# Designing a minibinder against thymidylate kinase

How do you cover a patch of hydrophobic side chains when polar and charged groups run through it and around it? The greasy parts call for close packing, while any polar group we bury loses its water and needs a new partner. That is our problem at a mostly helical site on a eukaryotic thymidylate kinase.

Here is the target: MAGRRGALIVLEGVDRAGKSTQGRRLVEALRAAGYRADLLRFPGMGPTDARSERGGGERTTEIGRLISSYLVKEKNLEDHTVHLLFSANRWEHVPLMKEKLHQGITLVVDRYAFSGVAFTSAKENFCLEWCKQPDIGLPKPDLILFLQLSPEEAAERGNFGNERYENSSFQEKVLQSFYHLMKDKTLNWKVRK

And here is our starting minibinder, 63 residues long: QKNRYLFRALKNMAKLIADPKKSPHATLDTKLESLEVLVEIAQVFGYSDDEVQEVIDDFYDNL

Here is the predicted structure of the unmutated complex.
């Protein structure tokens, strides 16, 4: 009997929203219930296809190495370039994602295209529509879980380093970008706390 | 290693950053720097000189 296609479940949210913990818990719960499930994270340093995955598990992706190398070596990497590079990192994983989904493996993905759009669009001189373009055609999520900070956690983040209102303002812009993306009714957004 | 999805994405990215209607805020220097990164990605993934030239041609055809 042919198995059903796996589900693509994406976790999004601002930093410190508990995505990595919730991602692991979700995968563990799915596996305990008898489903096949794997965790992916972007930016991704892991294998880009099943052949590479079987061949060692220790391999860093070519784009992942470029992201790490440029960011570590050149803190001044230009923002349009960074945006495109992170998008390319998602694209290099598409063969592995599609293969796993076709095998009936559910993928829980910690950050996806929406993080790329939200963070870049929060910067000066970027429009939201431009930021979406490089990722058009990626596998469509079946479900996007947006993890919110509590009001108290949000206040603590805003008060951390009071002399750094710029960081607090940036994170608010990121959050507003996510809220705008959630208005897209073609996507199955669900908010969780 | 070659990935047909990545190659298609690189070509689309070259067109996107080049086109003044789609990237009106990017300076020419910014666009050229972005092209250099796209070419480097293509070379790292082992695309042929002809395939790399296709990415470059897409950029300049839309500049």
């Amino acid at each position: 009997m042919a198995g059903r296609r796996g589900a693509l479940i994406v976790l999004e949210g601002v930093d410190r929203a508990g995505k990595s913990t919730q991602g692991r818990r979700l995968v563990e719960a799915l596996r305990a219930a008898g489903y096949r499930a794997d965790l992916l994270r972007f930016p991704g340093m892991g294998p880009t296809d099943a052949r590479s995955e079987r061949g060692g598990g220790e391999r860093t992706t070519e784009i992942g190495r470029l992201i790490s190398s440029y960011l570590v070596k050149e803190k001044n990497l230009e923002d349009h370039t960074v945006h495109l590079l992170f998008s390319a990192n998602r694209w290099e994983h598409v063969p592995l994602m599609k293969e796993k989904l076709h095998q009936g493996i559910t993928l829980v993905v910690d950050r996806y295209a929406f993080s790329g759009v939200a963070f870049t669009s929060a910067k000066e001189n970027f429009c939201l529509e431009w930021c979406k373009q490089p990722d058009i055609g990626l596998p469509k999520p079946d479900l996007i879980l947006f993890l919110q900070l509590s009001p108290e956690e949000a206040a603590e983040r805003g008060n951390f380093g009071n002399e750094r209102y710029e960081n607090s303002s940036f994170q608010e812009k990121v959050l507003q970008s996510f809220y705008h993306l959630m208005k897209d009714k073609t996507l199955n957004w669900k908010v969780r706390k | 290693q070659k990935n047909r999805y990545l190659f298609r994405a690189l070509k689309n990215m070259a067109k996107l950053i080049a086109d003044p209607k789609k990237s009106p805020h990017a300076t020419l220097d910014t666009k050229l720097e972005s092209l250099e990164v796209l070419v480097e990605i293509a070379q790292v993934f082992g695309y042929s000189d002809d395939e790399v030239q296709e990415v470059i041609d897409d950029f300049y055809d839309n500049l």

Every structure and every verdict on binding here comes from computation, with no experiment behind it.

The binder begins with two helices against the site. On the first, Y5 and A9 meet the target's W91, and M13 lies against its L84, S87 and A88. On the second, S34 hydrogen-bonds to the target's T81, while V37, I41 and F45 cover a strip that includes its L85 and I63. The loop between the helices passes the target's H80 and W130. We compare each mutant with the parent, meaning the best design so far.

1. We begin with L16N and E40I, and predicted affinity is about unchanged. In the parent, L16 rests on the target's Q133 and P134. In the mutant, the binder shifts and the asparagine meets the target's H80 instead. E40 only grazes the target's L66 and Y70, whereas isoleucine settles against its E62 and L66. Gains may be offsetting losses, and we keep the parent.

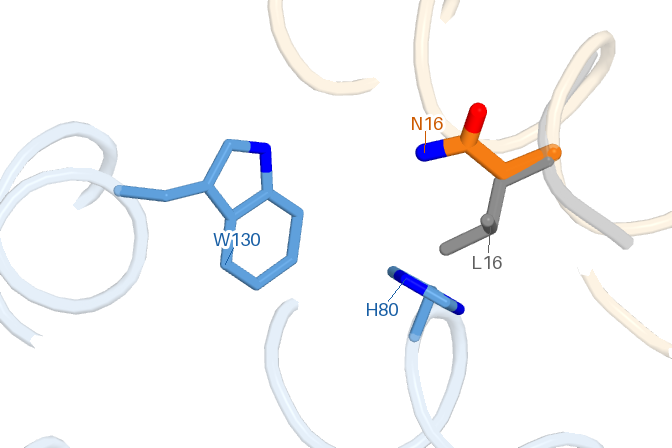
L16N is shown near the target's H80 and W130, with the old binder overlaid on the new pose, the old side chain gray, the new one orange and target residues blue. Dashes in these pictures mark polar contacts in a single prediction; the text counts only contacts that most of the models share.

2. With N3K and Y5E, predicted binding is far weaker. The parent's N3 hydrogen-bonds to the backbone of the target's E92, and Y5 lies across the target's W91, V94 and P95 while bonding to its K98. The mutant cannot be placed reliably. Trading an aromatic ring for a carboxylate on a nonpolar patch is plausibly costly, but either mutation could be responsible.

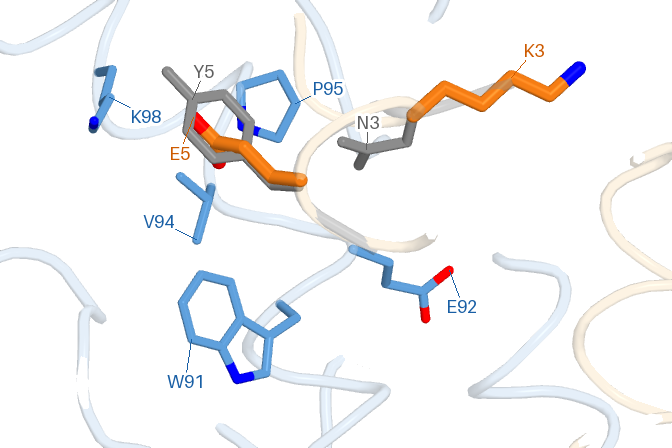
N3K and Y5E are overlaid on the parent's pose beside the target's W91, E92, V94, P95 and K98.

3. Next come S23Q and I41V, and predicted affinity decreases. S23 makes a hydrogen bond to the target's W130, and I41 sits against its I63 and L85. With no dependable structure for the mutant, we can only reason from chemistry: glutamine may be too long for that bond, and valine offers less surface for packing.

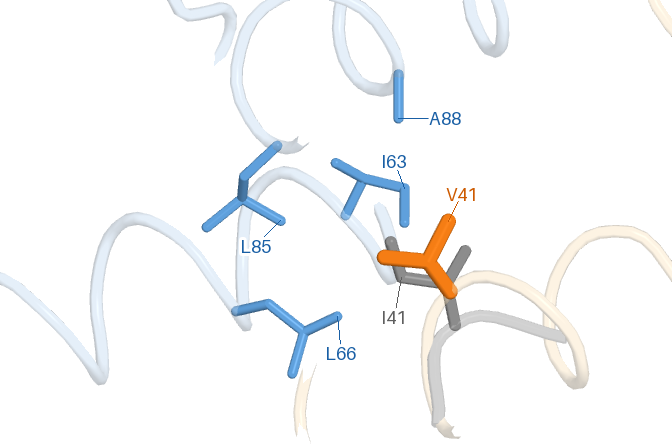
I41V is shown among the target's I63, L66, L85 and A88.

4. Pairing I17V with S34F gives weaker predicted binding. In the parent, I17 touches the target's H80, and S34 bonds to its T81. Phenylalanine replaces that hydroxyl with a bulky ring, which may be the trouble, although the mutant's position is uncertain and the shorter valine could also contribute.

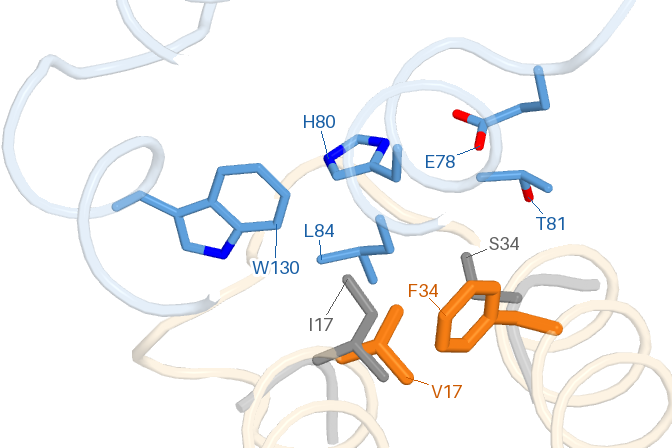
I17V and S34F appear with the target's E78, H80, T81, L84 and W130.

5. Now take R8E with L16R: predicted affinity is lower. R8 has no lasting contact with the target, while L16 leans on the target's Q133 and P134. No clear binding arrangement emerges for the mutant. Arginine's charge may be awkward in leucine's place, but reversing the charge at position 8 could also matter.

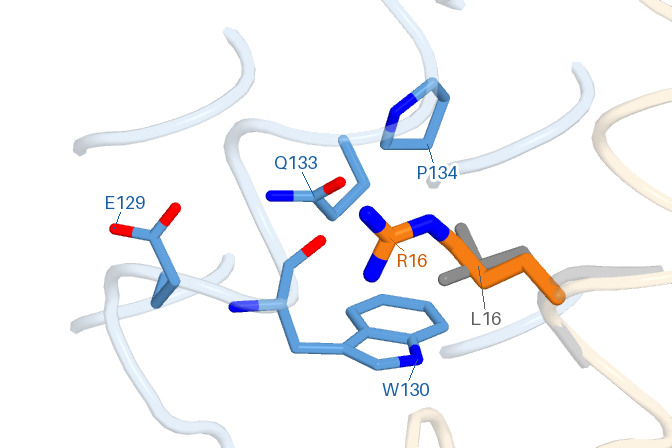
L16R is overlaid on the parent's pose near the target's E129, W130, Q133 and P134.

6. When L6A accompanies I41V, predicted affinity decreases. The parent's L6 just brushes the target's A88, and I41 covers its I63 and L85. Both mutations remove hydrophobic bulk, and the mutant has no trustworthy placement. I41V now features in two losses, which suggests that the full isoleucine is useful, though neither mutant isolates it.

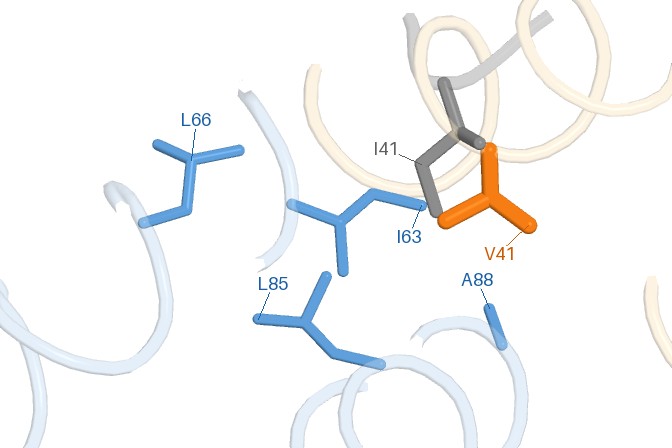
I41V is drawn with the target's I63, L66, L85 and A88.

7. In the binder's loop we have K22I and H25A, and predicted binding is weaker. K22 bonds to the target's W130 through its own backbone, which isoleucine could also do, and H25 hardly reaches the target's N125. These contacts do not explain the loss, and the mutant's own cannot be assigned with confidence.

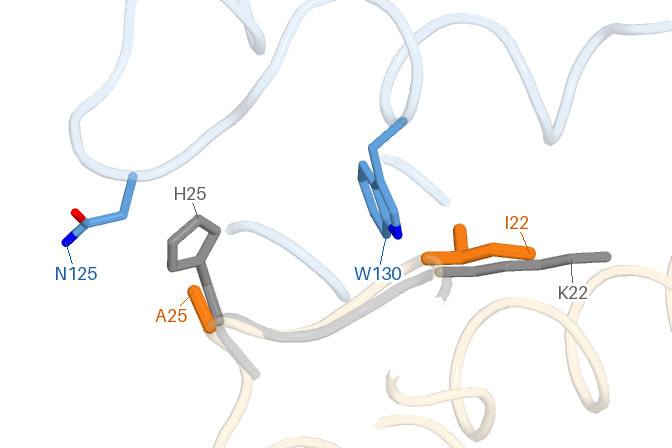
K22I and H25A are overlaid on the parent's pose beside the target's N125 and W130.

8. The next mutant carries A26I alone, and predicted affinity is far higher. Alanine touches only the target's H80, while isoleucine reaches both H80 and W130, probably filling space beside the two rings. Contacts also appear elsewhere: the binder's L6 meets the target's W91, I17 meets its L84, and E33 bonds to the backbone of its E78. This mutant becomes the parent.

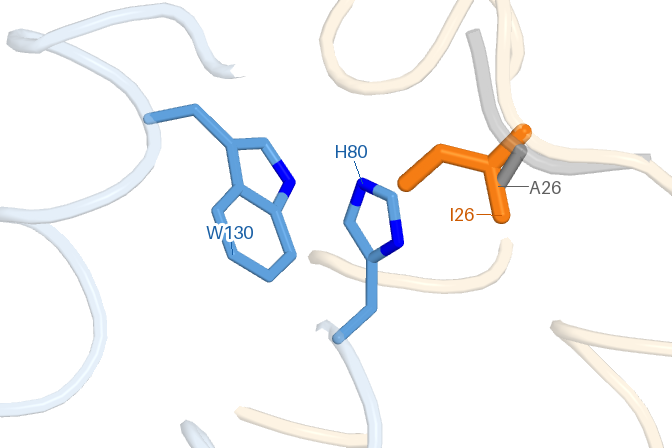
A26I is shown with the target's H80 and W130.

9. With L10F and L16V, predicted affinity decreases sharply. L10 only skims the target's A88, whereas L16 in this parent lies against its W130, Q133 and P134. The mutant finds no convincing position. Phenylalanine might crowd its neighbours, and valine is both shorter than leucine and less comfortable in a helix, but we cannot separate these effects.

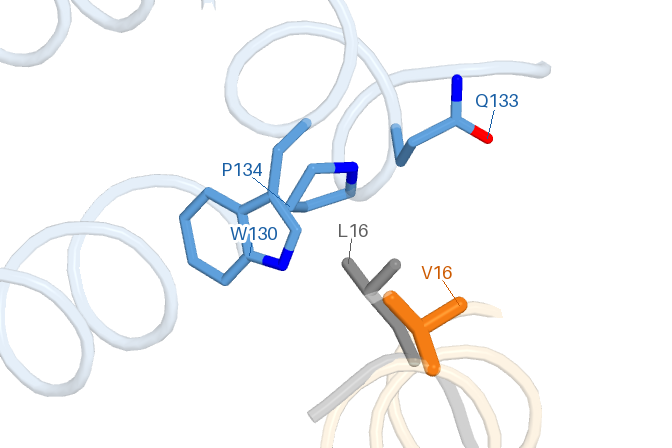
L16V is overlaid on the parent's pose near the target's W130, Q133 and P134.

10. Combine N3V with S23N, and predicted binding is much weaker. The parent's N3 bonds to the target's backbone at W91 and E92 and rests on its P95, while valine holds no steady contact. At position 23, the bond to the target's W130 gives way to a glancing touch on its E78. The binder sits differently, perhaps because it loses polar anchors in two places.

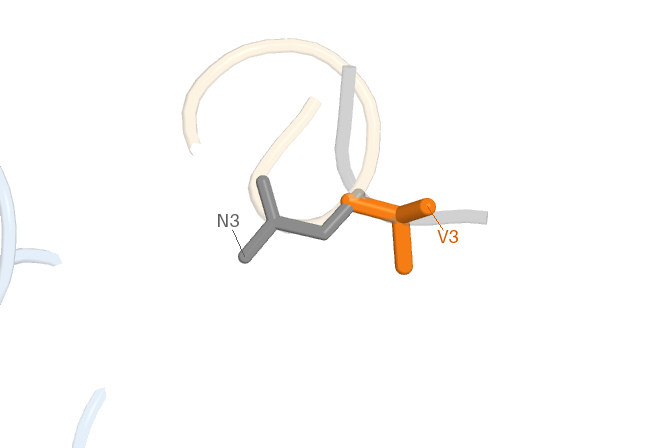
N3V is shown with the old binder overlaid on the new pose and no target residue close enough to draw.

11. What about N3Y on its own? Predicted affinity is far lower. Tyrosine lies against the target's W91, but asparagine's bonds to the target's backbone are gone. The binder shifts, and although its M13 and L16 pick up contacts, its Y5 loses the target's W91, V94 and K98. I infer that the small amide helps hold this end of the binder in register.

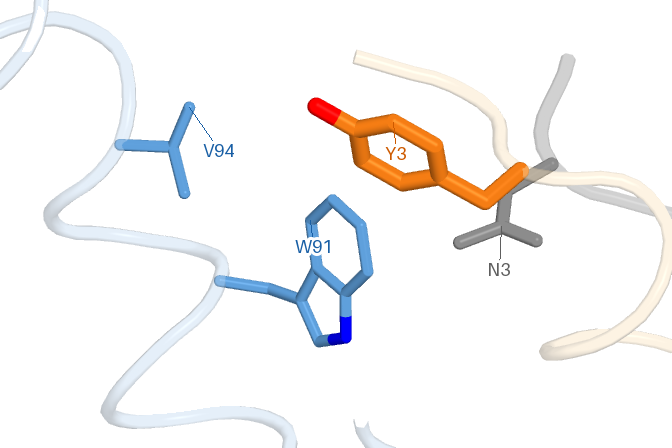
N3Y appears beside the target's W91 and V94, with the old binder overlaid on the new pose.

12. S34T leaves predicted affinity essentially the same. Threonine, like serine, has a hydroxyl and bonds to the target's T81, so the added methyl seems to be tolerated. The binder's E33 loses its bond to the backbone of the target's E78, with no evident net cost. The parent stays.

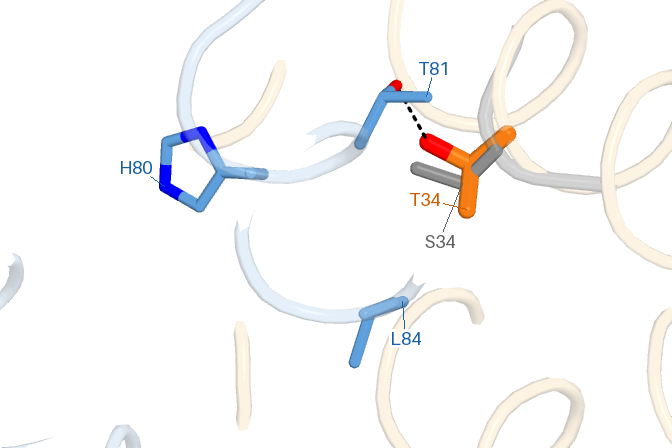
S34T is shown with the target's H80, T81 and L84.

13. At the same position, S34R makes predicted binding far weaker. We lose the hydroxyl that bonds to the target's T81, and the mutant has no reliable placement. Taken with threonine and, more tentatively, phenylalanine, this suggests a tight spot that suits a small hydrogen-bonding side chain.

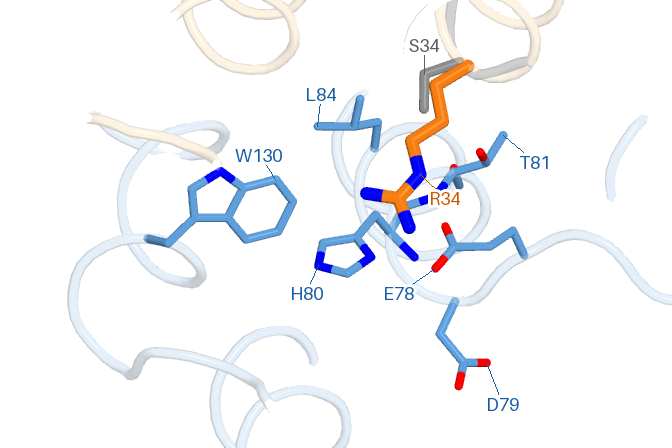
S34R is overlaid on the parent's pose among the target's E78, D79, H80, T81, L84 and W130.

14. E40K reverses a charge, and predicted affinity is much lower. In this parent, E40 rests on the target's L66 and hydrogen-bonds to its Y70. Lysine instead forms a salt bridge with the target's E62, and the binder adopts a different pose. An attractive new charge pair apparently cannot pay for the arrangement it replaces.

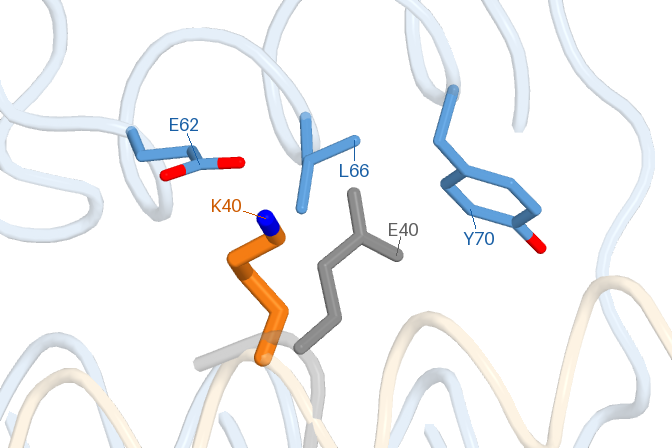
E40K is shown with the target's E62, L66 and Y70.

15. For A9K with E33R, predicted affinity decreases. Lysine keeps alanine's contact with the target's W91 and adds a bond to the backbone of its I136. At position 33, glutamate bonds to the backbone of the target's E78 and touches its T81, whereas arginine merely grazes its E74 and L77. The contacts point toward E33R as the cost, but the pair cannot prove it.

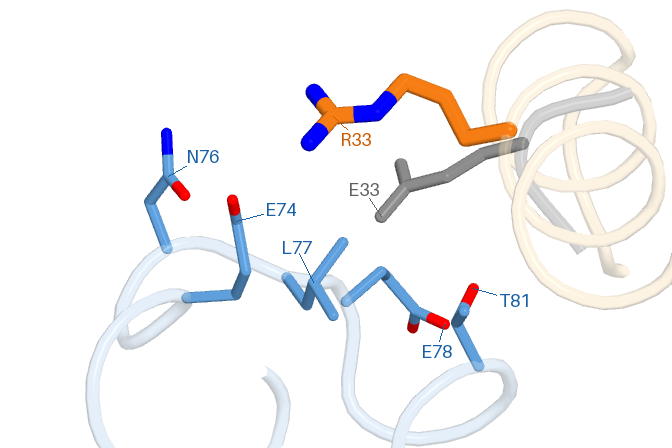
E33R appears with the target's E74, N76, L77, E78 and T81.

16. Now take T30V with F45I: predicted affinity increases. Both positions keep their target partners, E78 for position 30 and E62, I63 and E92 for position 45. Elsewhere, the binder's E33 gains a bond to the target's T81, and V37 reaches the target's L77. The second helix may be seated better, though we cannot credit either mutation alone. Both go forward in the new parent.

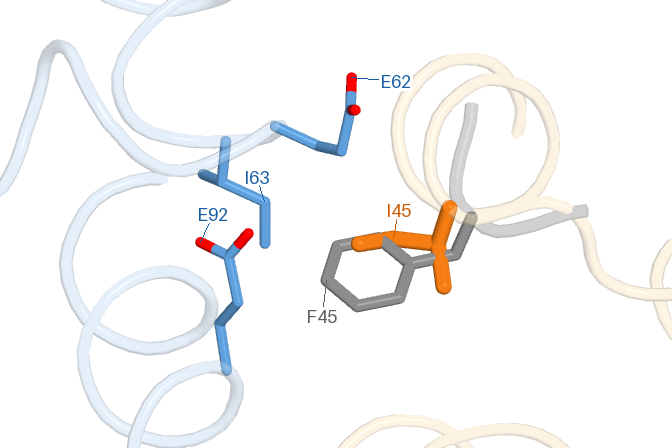
F45I is shown with the target's E62, I63 and E92.

17. With L16M, predicted binding is about as strong as before. Methionine covers the target's W130, Q133 and P134 just as leucine does, and the binder's V44 gains a contact with the target's E62. One hydrophobic side chain seems to stand in for another of similar size, and we keep the parent.

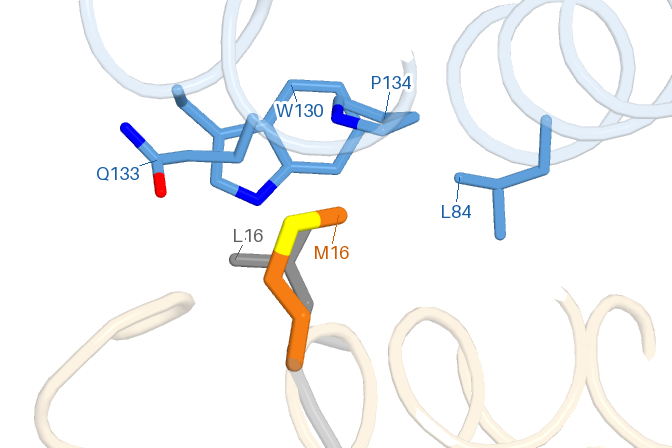
L16M is shown with the target's L84, W130, Q133 and P134.

The best design overall is therefore mutant 16, which carries A26I, T30V and F45I. Its predicted binding is far stronger than that of the starting design, and its interface is modelled with confidence.

Here is its sequence: QKNRYLFRALKNMAKLIADPKKSPHITLDVKLESLEVLVEIAQVIGYSDDEVQEVIDDFYDNL

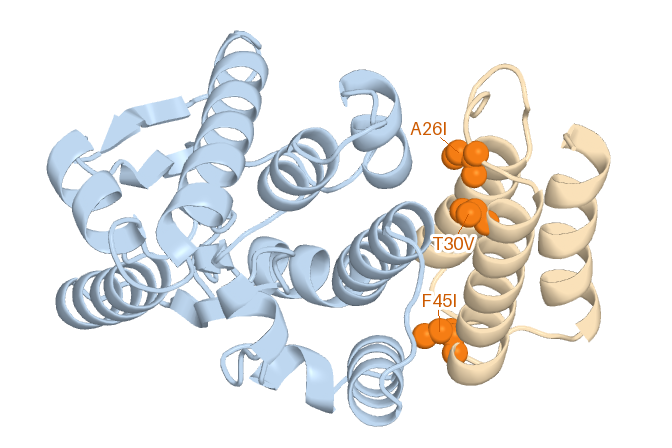
The whole final complex is shown with the target pale blue, the binder pale orange and the side chains that differ from the start as orange spheres.

So what does this target want from a binder? The predictions favor a well-fitted hydrophobic face. The clearest evidence is at binder position 26, where isoleucine spans the target's H80 and W130. On the first helix, Y5, L6 and A9 gather around the target's W91, M13 and I17 cover its L84, and either leucine or methionine at 16 meets its W130 and P134. On the second, V37 reaches the target's L77, and isoleucines at 41 and 45 cover its I63, with I45 favored in combination with V30. Several of these roles rest on modelled contacts, without a single mutation to test them.

The predictions also favor precise polar anchors around that face. These are asparagine at binder position 3 for the target's backbone, serine or threonine at 34 for its T81, and glutamate rather than lysine at 40 for its Y70. Serine at 23 and glutamate at 33 look worth keeping too, although that evidence comes from paired mutations.

What the predictions disfavor is replacing the amide at binder position 3, putting a large side chain at 34, or placing a positive charge at 40. Less certainly, they also discourage a positive charge at 33, an acid in place of Y5, and valine at 16 or 41. A new ring contact or salt bridge can come with much weaker predicted binding, so always check what the rest of the interface gives up.